# Editing a nanobody against a Clostridium PadR-like regulator

The starting design was a 116-residue nanobody that laid its CDR loops along an acidic, mostly helical face of a PadR-like transcriptional regulator from Clostridium. Every structure and binding effect described here was computed, and none was measured. Residues are numbered sequentially along each chain, not by an antibody scheme.

Target sequence: MSIKDFIPMSETAYYILLSLTEERHGYAVMQYVSKLTNERINLGPGTLYGTLSKLEKTDLVMITKQENKRKYYKITEQGEEVLEAEIQRIEELYTNGREVFSNGRK

Starting nanobody: QVQLVESGGGLVRTGGSLRLSCAASGSSLYLFRIKWYRQAPGLQREWIATIRRLRRKRYASSVEGRFTGSRENEETVYLYLNNLEPEDTAVYYCEVRDPLRELSYWGQGTQVTVSS

Predicted complex (target, then binder):
């Protein structure tokens, strides 16, 4: 599959994938995303586990273990490639936007 | 269009150290995947290191513990070669891959020669 099949990501999928650069169970993902975004994004369980299922089915995350009835997830190598591409895309968007405003003032 | 130049190779005695660099022009390498390879005369090109911002650095077993990849700015990446042995004699190449465009760029290589 090409990177183009996975980007642009939804903001929700982006933050979930980003949180899984470290191994986490689902509740920890919700807490991490909420804290990282200063509570702008508060994931509900349906959105969280629905998104995790899609990311797993497309091999962007994997279940690494199951302990005490909790599934733990972590980004895969393919997921890391997608995340890197998406962050590069966002950086380009930001840079171009900022450049247009800067050049317009001068 | 990213253009790469490797440098830092040279002649060094066994046990010596070198710092190779791979410098880009035309683009930032911030999130590019970096791989280092080497090719000794008469042998196939050998992968020796992968450096990415989002994962631990990975090394071939033949160099692990002796070689360290680093990126210290957005235009240049480094490979520190320590405790060099004659078997490390090779041309060293960097490959950088733009994750968004799915394109790889290669440098011309830099020669490392380790004398007894």
């Amino acid at each position: 599959m090409s990177i183009k099949d996975f980007i642009p990501m939804s903001e929700t999928a982006y933050y979930i994938l980003l949180s899984l650069t470290e191994e986490r169970h689902g509740y920890a993902v919700m807490q991490y995303v909420s804290k990282l975004t200063n509570e702008r994004i508060n994931l509900g369980p349906g959105t969280l586990y629905g998104t995790l299922s899609k990311l797993e089915k497309t091999d962007l995350v994997m279940i690494t273990k199951q302990e005490n009835k909790r599934k733990y997830y972590k980004i895969t190598e393919q997921g890391e490639e997608v995340l890197e591409a998406e962050i590069q895309r966002i950086e380009e968007l930001y840079t171009n936007g900022r450049e247009v405003f800067s050049n317009g003032r001068k | 269009q990213v253009q790469l130049v490797e440098s830092g190779g040279g002649l060094v005695r066994t046990g010596g150290s070198l710092r190779l660099s791979c410098a880009a022009s035309g683009s930032s390498l911030y999130l590019f995947r970096i791989k280092w390879y080497r090719q000794a005369p008469g042998l196939q090109r050998e992968w020796i290191a992968t450096i990415r911002r989002l994962r631990r650095k990975r090394y071939a077993s033949s160099v692990e513990g002796r070689f360290t990849g680093s990126r210290e700015n957005e235009e240049t990446v480094y490979l520190y070669l320590n405790n060099l042995e004659p078997e490390d004699t090779a041309v060293y190449y960097c490959e950088v891959r733009d994750p968004l465009r799915e394109l790889s760029y290669w440098g011309q290589g830099t020669q490392v020669t380790v004398s007894s």

In CDR2, Arg52 formed salt bridges with the target's Glu77, Glu80 and Glu84, while Arg55 paired with Glu80. CDR1 rested Leu31 on the target's Ile87. CDR3 ran along the same helix, with Pro99 and Leu100 against its surface and Arg101 paired with the target's Glu92, and its Glu102 reached the target's Ser2 and Ile3.

## Trial 1: Phe32Tyr/Pro99Trp

The nanobody's Phe32 only grazed the target's Gln88, and Pro99 lay against Glu84 and Ala85. Replacing both brought a predicted gain in affinity, and the pair was kept.

Tyr32 packed on the target's Glu84 and Gln88 and hydrogen-bonded to Glu91. Trp99 spread across Ile3, Glu81, Glu84, Ala85 and Gln88, with a backbone hydrogen bond to Gln88. Broader coverage of the helix probably helped, though this trial could not apportion the credit.

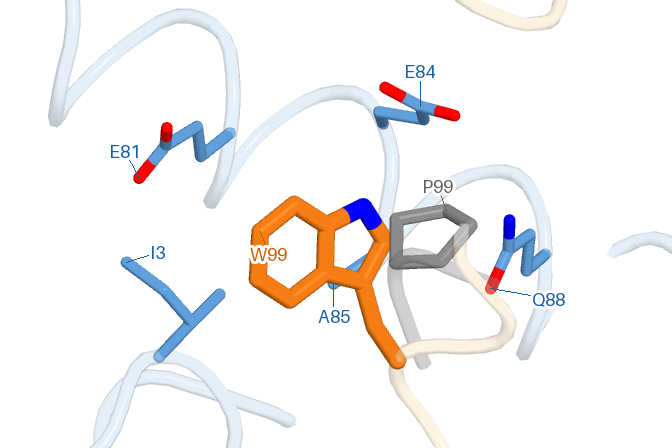
Pro99Trp beside the target's Ile3, Glu81, Glu84, Ala85 and Gln88, with the old side chain gray, the new one orange and target residues blue. In every panel, a dashed line is a polar contact in that particular model; some don't hold up in repeat predictions, and the text doesn't count them.

## Trial 2: Arg53Val

Arg53, in CDR2, had no lasting contact with the target. The valine variant outperformed its parent in silico and became the best design so far.

Val53 made no stable contact either, but CDR1 rearranged: Leu31 left the target's Ile87, Leu29 settled on Ile87 and Glu91, and Tyr30 met Gln88. Any benefit was presumably indirect, perhaps through loop shape.

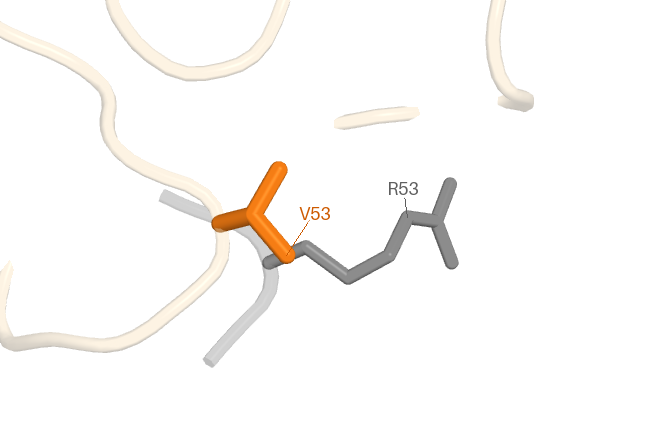
Arg53Val, with no target residue near enough to be drawn.

## Trial 3: Trp99Asn

Trp99 spanned the target's Ile3 and the helix from Glu81 to Gln88. With asparagine there, predicted affinity was lower.

Asn99 touched Glu81 and hydrogen-bonded to Glu84, which apparently did not make up for the indole's coverage. The nanobody's Leu29 and Tyr30 also lost their contacts, but that recurred regardless of outcome and explained little.

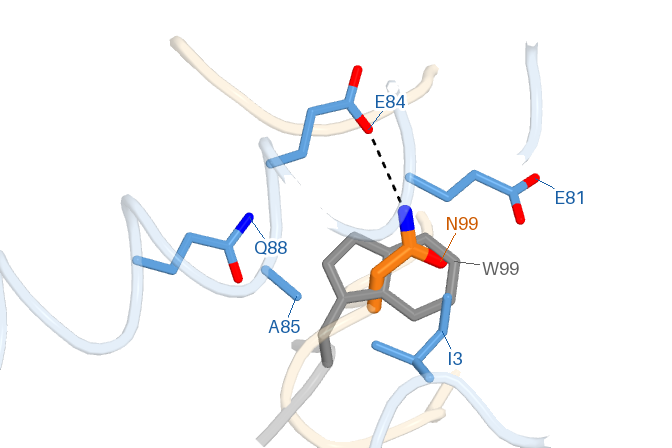
Trp99Asn beside the target's Ile3, Glu81, Glu84, Ala85 and Gln88.

## Trial 4: Arg52Pro

In the best design so far, Arg52 formed salt bridges with the target's Glu77 and Glu81. Proline left predicted affinity about the same, and the edit was not kept.

Pro52 merely brushed Glu80, but the nanobody's Arg33 picked up both abandoned glutamates. One arginine seemed able to stand in for another on this acidic patch.

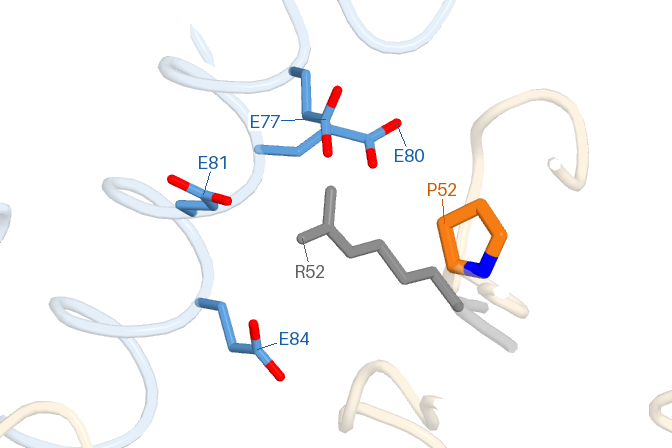
Arg52Pro near the target's Glu77, Glu80, Glu81 and Glu84.

## Trial 5: Leu100Met

Leu100 sat against the target's Gln88 and Arg89, its backbone hydrogen-bonded to Lys4. By the model, the methionine variant was about as likely to bind, so leucine stayed.

Met100 packed on Ile7 and Arg89 without the Lys4 bond. A flexible hydrophobic side chain of similar size was apparently a fair exchange.

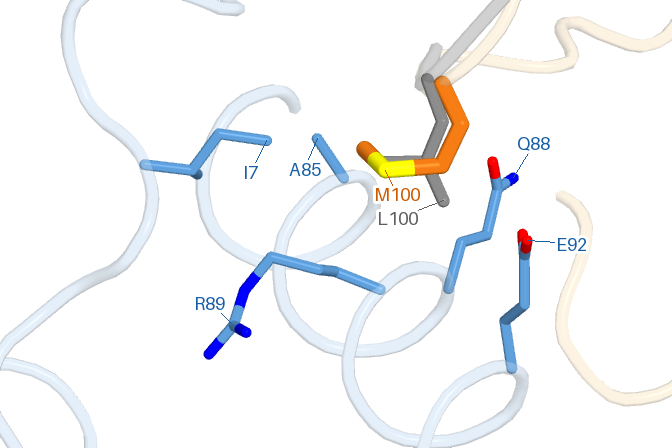
Leu100Met among the target's Ile7, Ala85, Gln88, Arg89 and Glu92.

## Trial 6: Leu100Trp

The same leucine, lying on the target's Gln88 and Arg89, next became tryptophan. The result was a large predicted loss.

Trp100 nevertheless packed on Lys4, Ile7, Gln88 and Arg89 and hydrogen-bonded to Glu92. These contacts did not explain the outcome, though a bulky, rigid ring may have been hard to fit between the helix and the target's N-terminal segment.

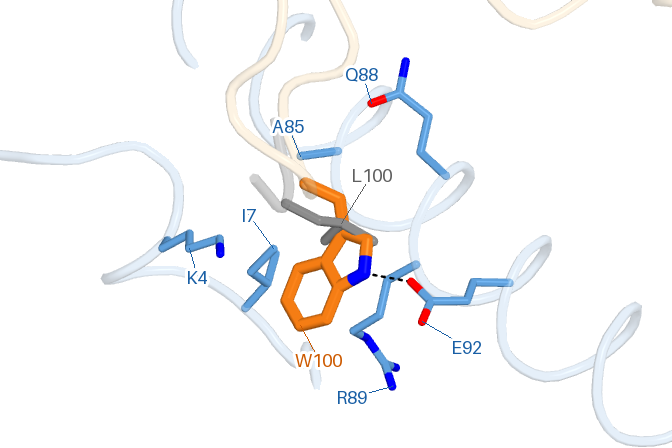
Leu100Trp among the target's Lys4, Ile7, Ala85, Gln88, Arg89 and Glu92.

## Trial 7: Trp99Ser

Serine replaced the indole that reached from the target's Ile3 to Gln88. Predicted affinity hardly changed, and tryptophan was retained.

The pose shifted, leaving Ser99 against Glu81, Glu84 and Ala85 and bringing the nanobody's Leu31 onto Gln88 and Glu91. A very small residue may have allowed a compensating fit that asparagine did not.

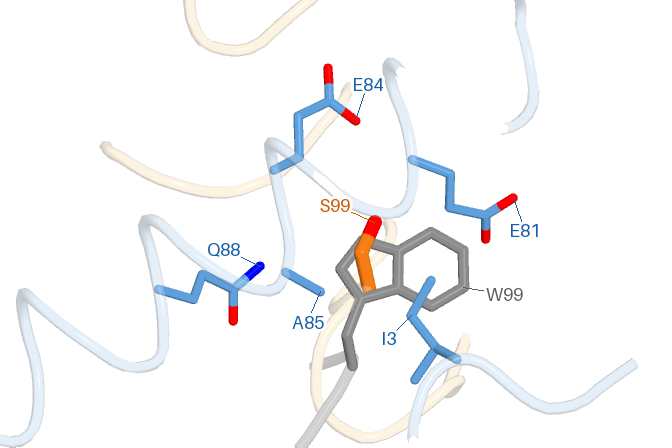
Trp99Ser beside the target's Ile3, Glu81, Glu84, Ala85 and Gln88.

## Trial 8: Trp99Tyr

Here Trp99, with its broad footing on the target's Ile3 and the helix, gave way to a smaller aromatic. This variant underperformed the best design so far in silico.

Tyr99 kept Ile3, Ala85 and the backbone bond to Gln88, and hydrogen-bonded to Glu81, but no longer packed on Glu84 or Gln88. It probably covered too little while remaining too large for the shift seen with serine.

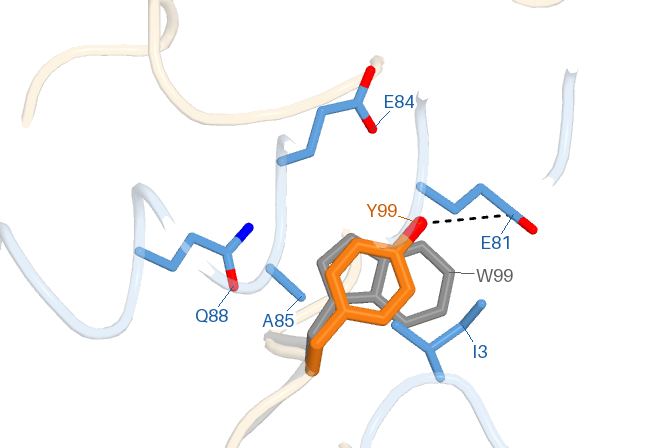
Trp99Tyr beside the target's Ile3, Glu81, Glu84, Ala85 and Gln88.

## Trial 9: Tyr32Met

In the best design so far, Tyr32 of CDR1 rested on the target's Glu84 and Ile87. Methionine was expected to reduce affinity sharply.

Met32 made only glancing contact with Gln88. A flexible chain seemed a poor substitute for a flat ring lying against the helix.

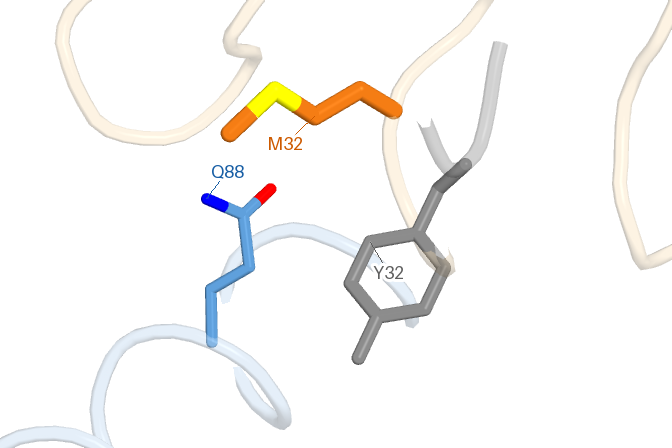
Tyr32Met near the target's Gln88, with the old binder laid onto the new pose.

## Trial 10: Trp99Phe

Phenylalanine was tried in place of the tryptophan covering the target's Ile3, Glu81, Glu84, Ala85 and Gln88. The model made this design less likely to bind.

Phe99 packed only on Glu81. As with tyrosine, aromatic character alone was not enough, suggesting that the indole's size and shape mattered.

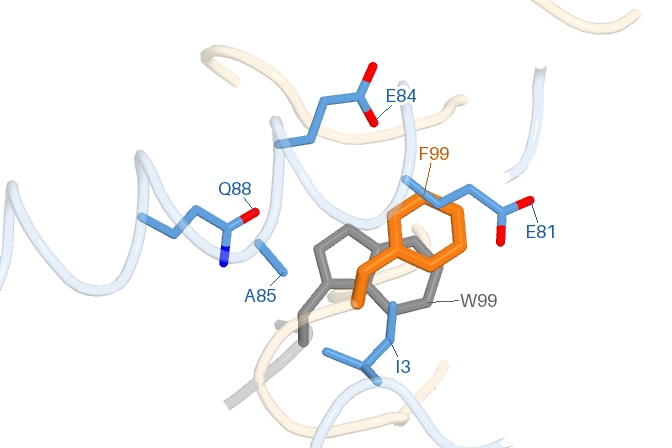
Trp99Phe beside the target's Ile3, Glu81, Glu84, Ala85 and Gln88.

## Trial 11: Arg101Phe

Arg101 of CDR3 formed a salt bridge with the target's Glu92. Predicted affinity was far lower with phenylalanine.

The complex could not be placed with confidence, so no new contacts could be trusted. Removing the charge partner of Glu92 plausibly cost CDR3 an anchor.

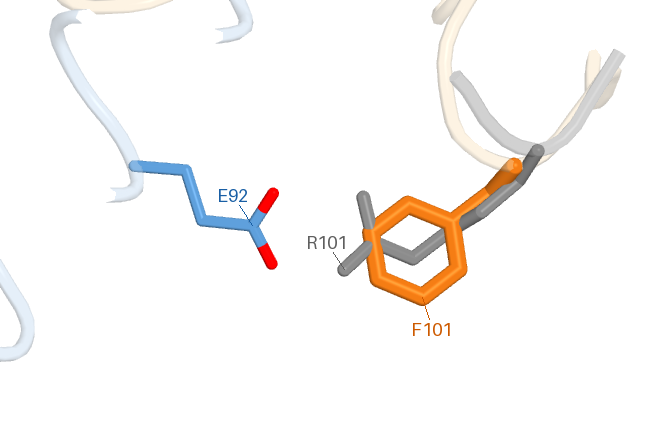
Arg101Phe near the target's Glu92.

## Trial 12: Leu100Tyr

Tyrosine took the place of Leu100 against the target's Gln88 and Arg89. It underperformed by a wide margin in silico.

Tyr100 touched Ile7, Ala85, Gln88 and Arg89 and hydrogen-bonded to Glu92, much as tryptophan had. Again the contacts looked favorable, and the shared outcome suggested that large rings did not suit this site.

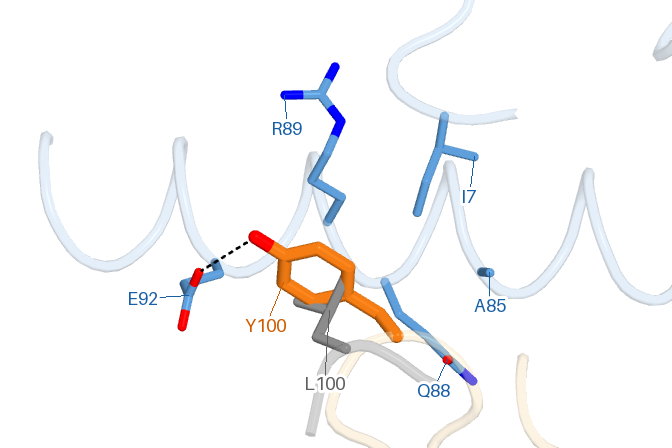
Leu100Tyr among the target's Ile7, Ala85, Gln88, Arg89 and Glu92.

## Trial 13: Leu100Asp

This edit put a negative charge where leucine had lain on the target's Gln88 and Arg89. A large predicted loss followed.

No reliable pose emerged. Despite the nearby Lys4 and Arg89, aspartate probably lost hydrophobic packing and brought a carboxylate too close to the target's Glu92.

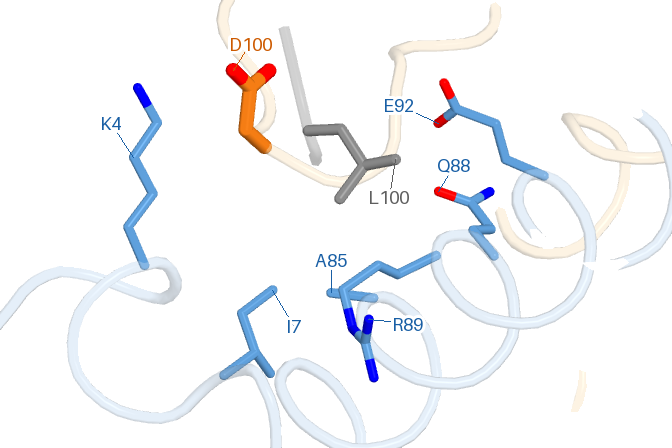
Leu100Asp near the target's Lys4, Ile7, Ala85, Gln88, Arg89 and Glu92.

## Trial 14: Tyr32Gly/Asp98Glu

Tyr32 lay on the target's Glu84 and Ile87, whereas Asp98 in CDR3 scarcely reached Gln88. With both edits, the design was much less likely to bind, by the model.

Gly32 held no contact, and Glu98 remained marginal. Loss of the ring would fit the methionine result, but the glutamate's share could not be separated.

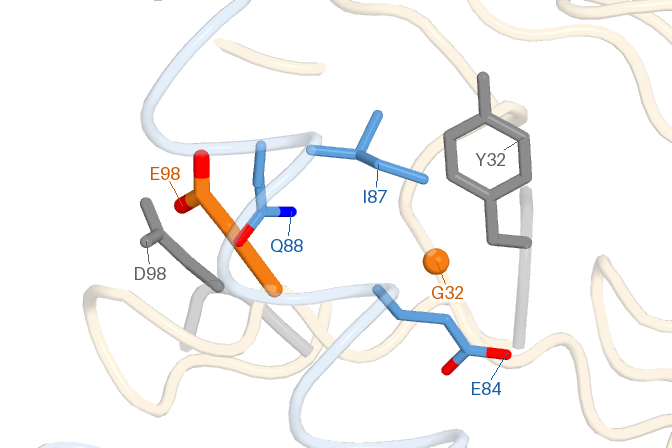
Tyr32Gly/Asp98Glu near the target's Glu84, Ile87 and Gln88.

## Trial 15: Tyr32Lys

Lysine replaced the tyrosine packed against the target's Glu84 and Ile87. The edit was expected to reduce affinity.

Lys32 found no stable partner, even with glutamates nearby. This position appeared to need a ring's packing more than a complementary charge.

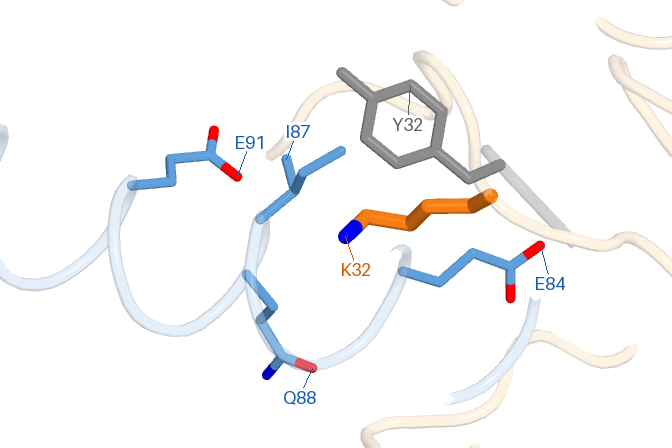
Tyr32Lys near the target's Glu84, Ile87, Gln88 and Glu91.

## Trial 16: Leu54Thr

Leu54, in CDR2, packed on the target's Thr21. Threonine was expected to enhance affinity, and this became the best design so far.

Thr54 kept the Thr21 contact and added a hydrogen bond to Glu80, while the nanobody's Leu31 settled on Ile87 and Glu91. A small side chain offering both a methyl and a hydroxyl probably suited this polar edge better than leucine.

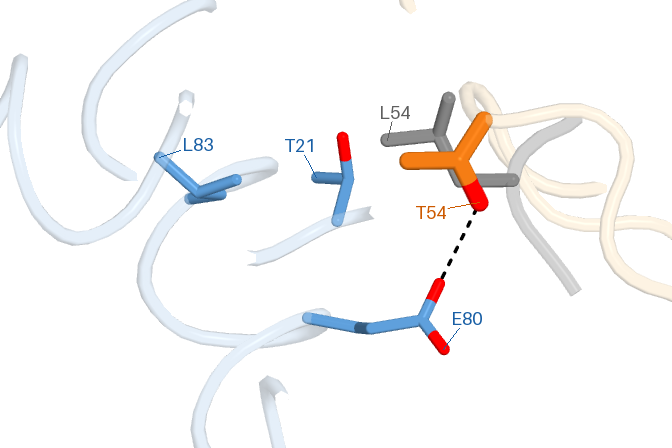
Leu54Thr beside the target's Thr21, Glu80 and Leu83.

## Trial 17: Tyr30Phe

Once Thr54 was in place, Tyr30 of CDR1 had no persistent contact with the target. Removing its hydroxyl gave neither a clear predicted gain nor a loss, and tyrosine stayed.

Phe30 was equally disengaged, consistent with a position outside the working interface.

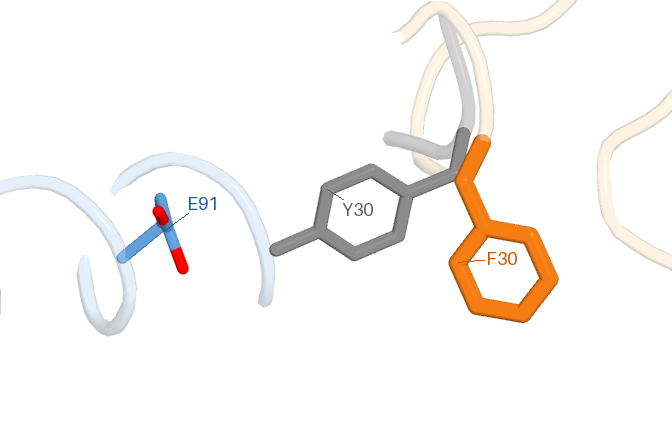
Tyr30Phe near the target's Glu91.

## The final design and what this target wants

The best design overall came from trial 16 and carried Phe32Tyr/Arg53Val/Leu54Thr/Pro99Trp. It far outperformed the starting design in silico, with a confidently predicted interface.

Final nanobody: QVQLVESGGGLVRTGGSLRLSCAASGSSLYLYRIKWYRQAPGLQREWIATIRVTRRKRYASSVEGRFTGSRENEETVYLYLNNLEPEDTAVYYCEVRDWLRELSYWGQGTQVTVSS

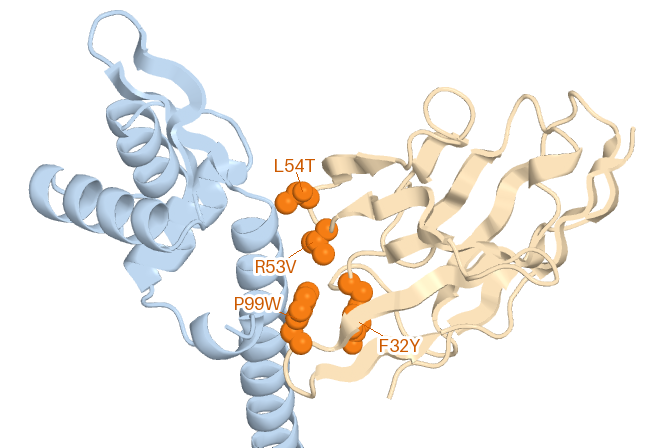
The final complex, with the target pale blue, the binder pale orange and side chains that differ from the start as orange spheres.

The predictions favored a binder that covered the target's helix from Glu77 to Glu92, pairing arginines with its glutamates and packing against the surface between them. In the final model, the nanobody's Arg52, Arg56 and Arg58 engaged the acidic patch from Glu77 to Glu84, although Arg56 also came close to the target's like-charged Lys74. Arg52 had proved replaceable when Arg33 could take over, whereas Arg101, opposite Glu92, did not tolerate phenylalanine.

For packing, the model favored tyrosine at nanobody position 32, finally resting on Gln88, tryptophan at 99 across Ile3 and the helix, and leucine or methionine at 100 against Arg89. In CDR2 it preferred threonine at 54, within hydrogen-bonding reach of Glu80, and valine over arginine at 53, which ended up against Glu84.

The predictions argued against methionine or lysine at 32, large rings or aspartate at 100, and asparagine or smaller aromatics at 99, where only serine, in a shifted pose, matched tryptophan. Extra contacts alone were a poor guide: the rings at 100 touched more of the target than leucine did, yet brought large predicted losses.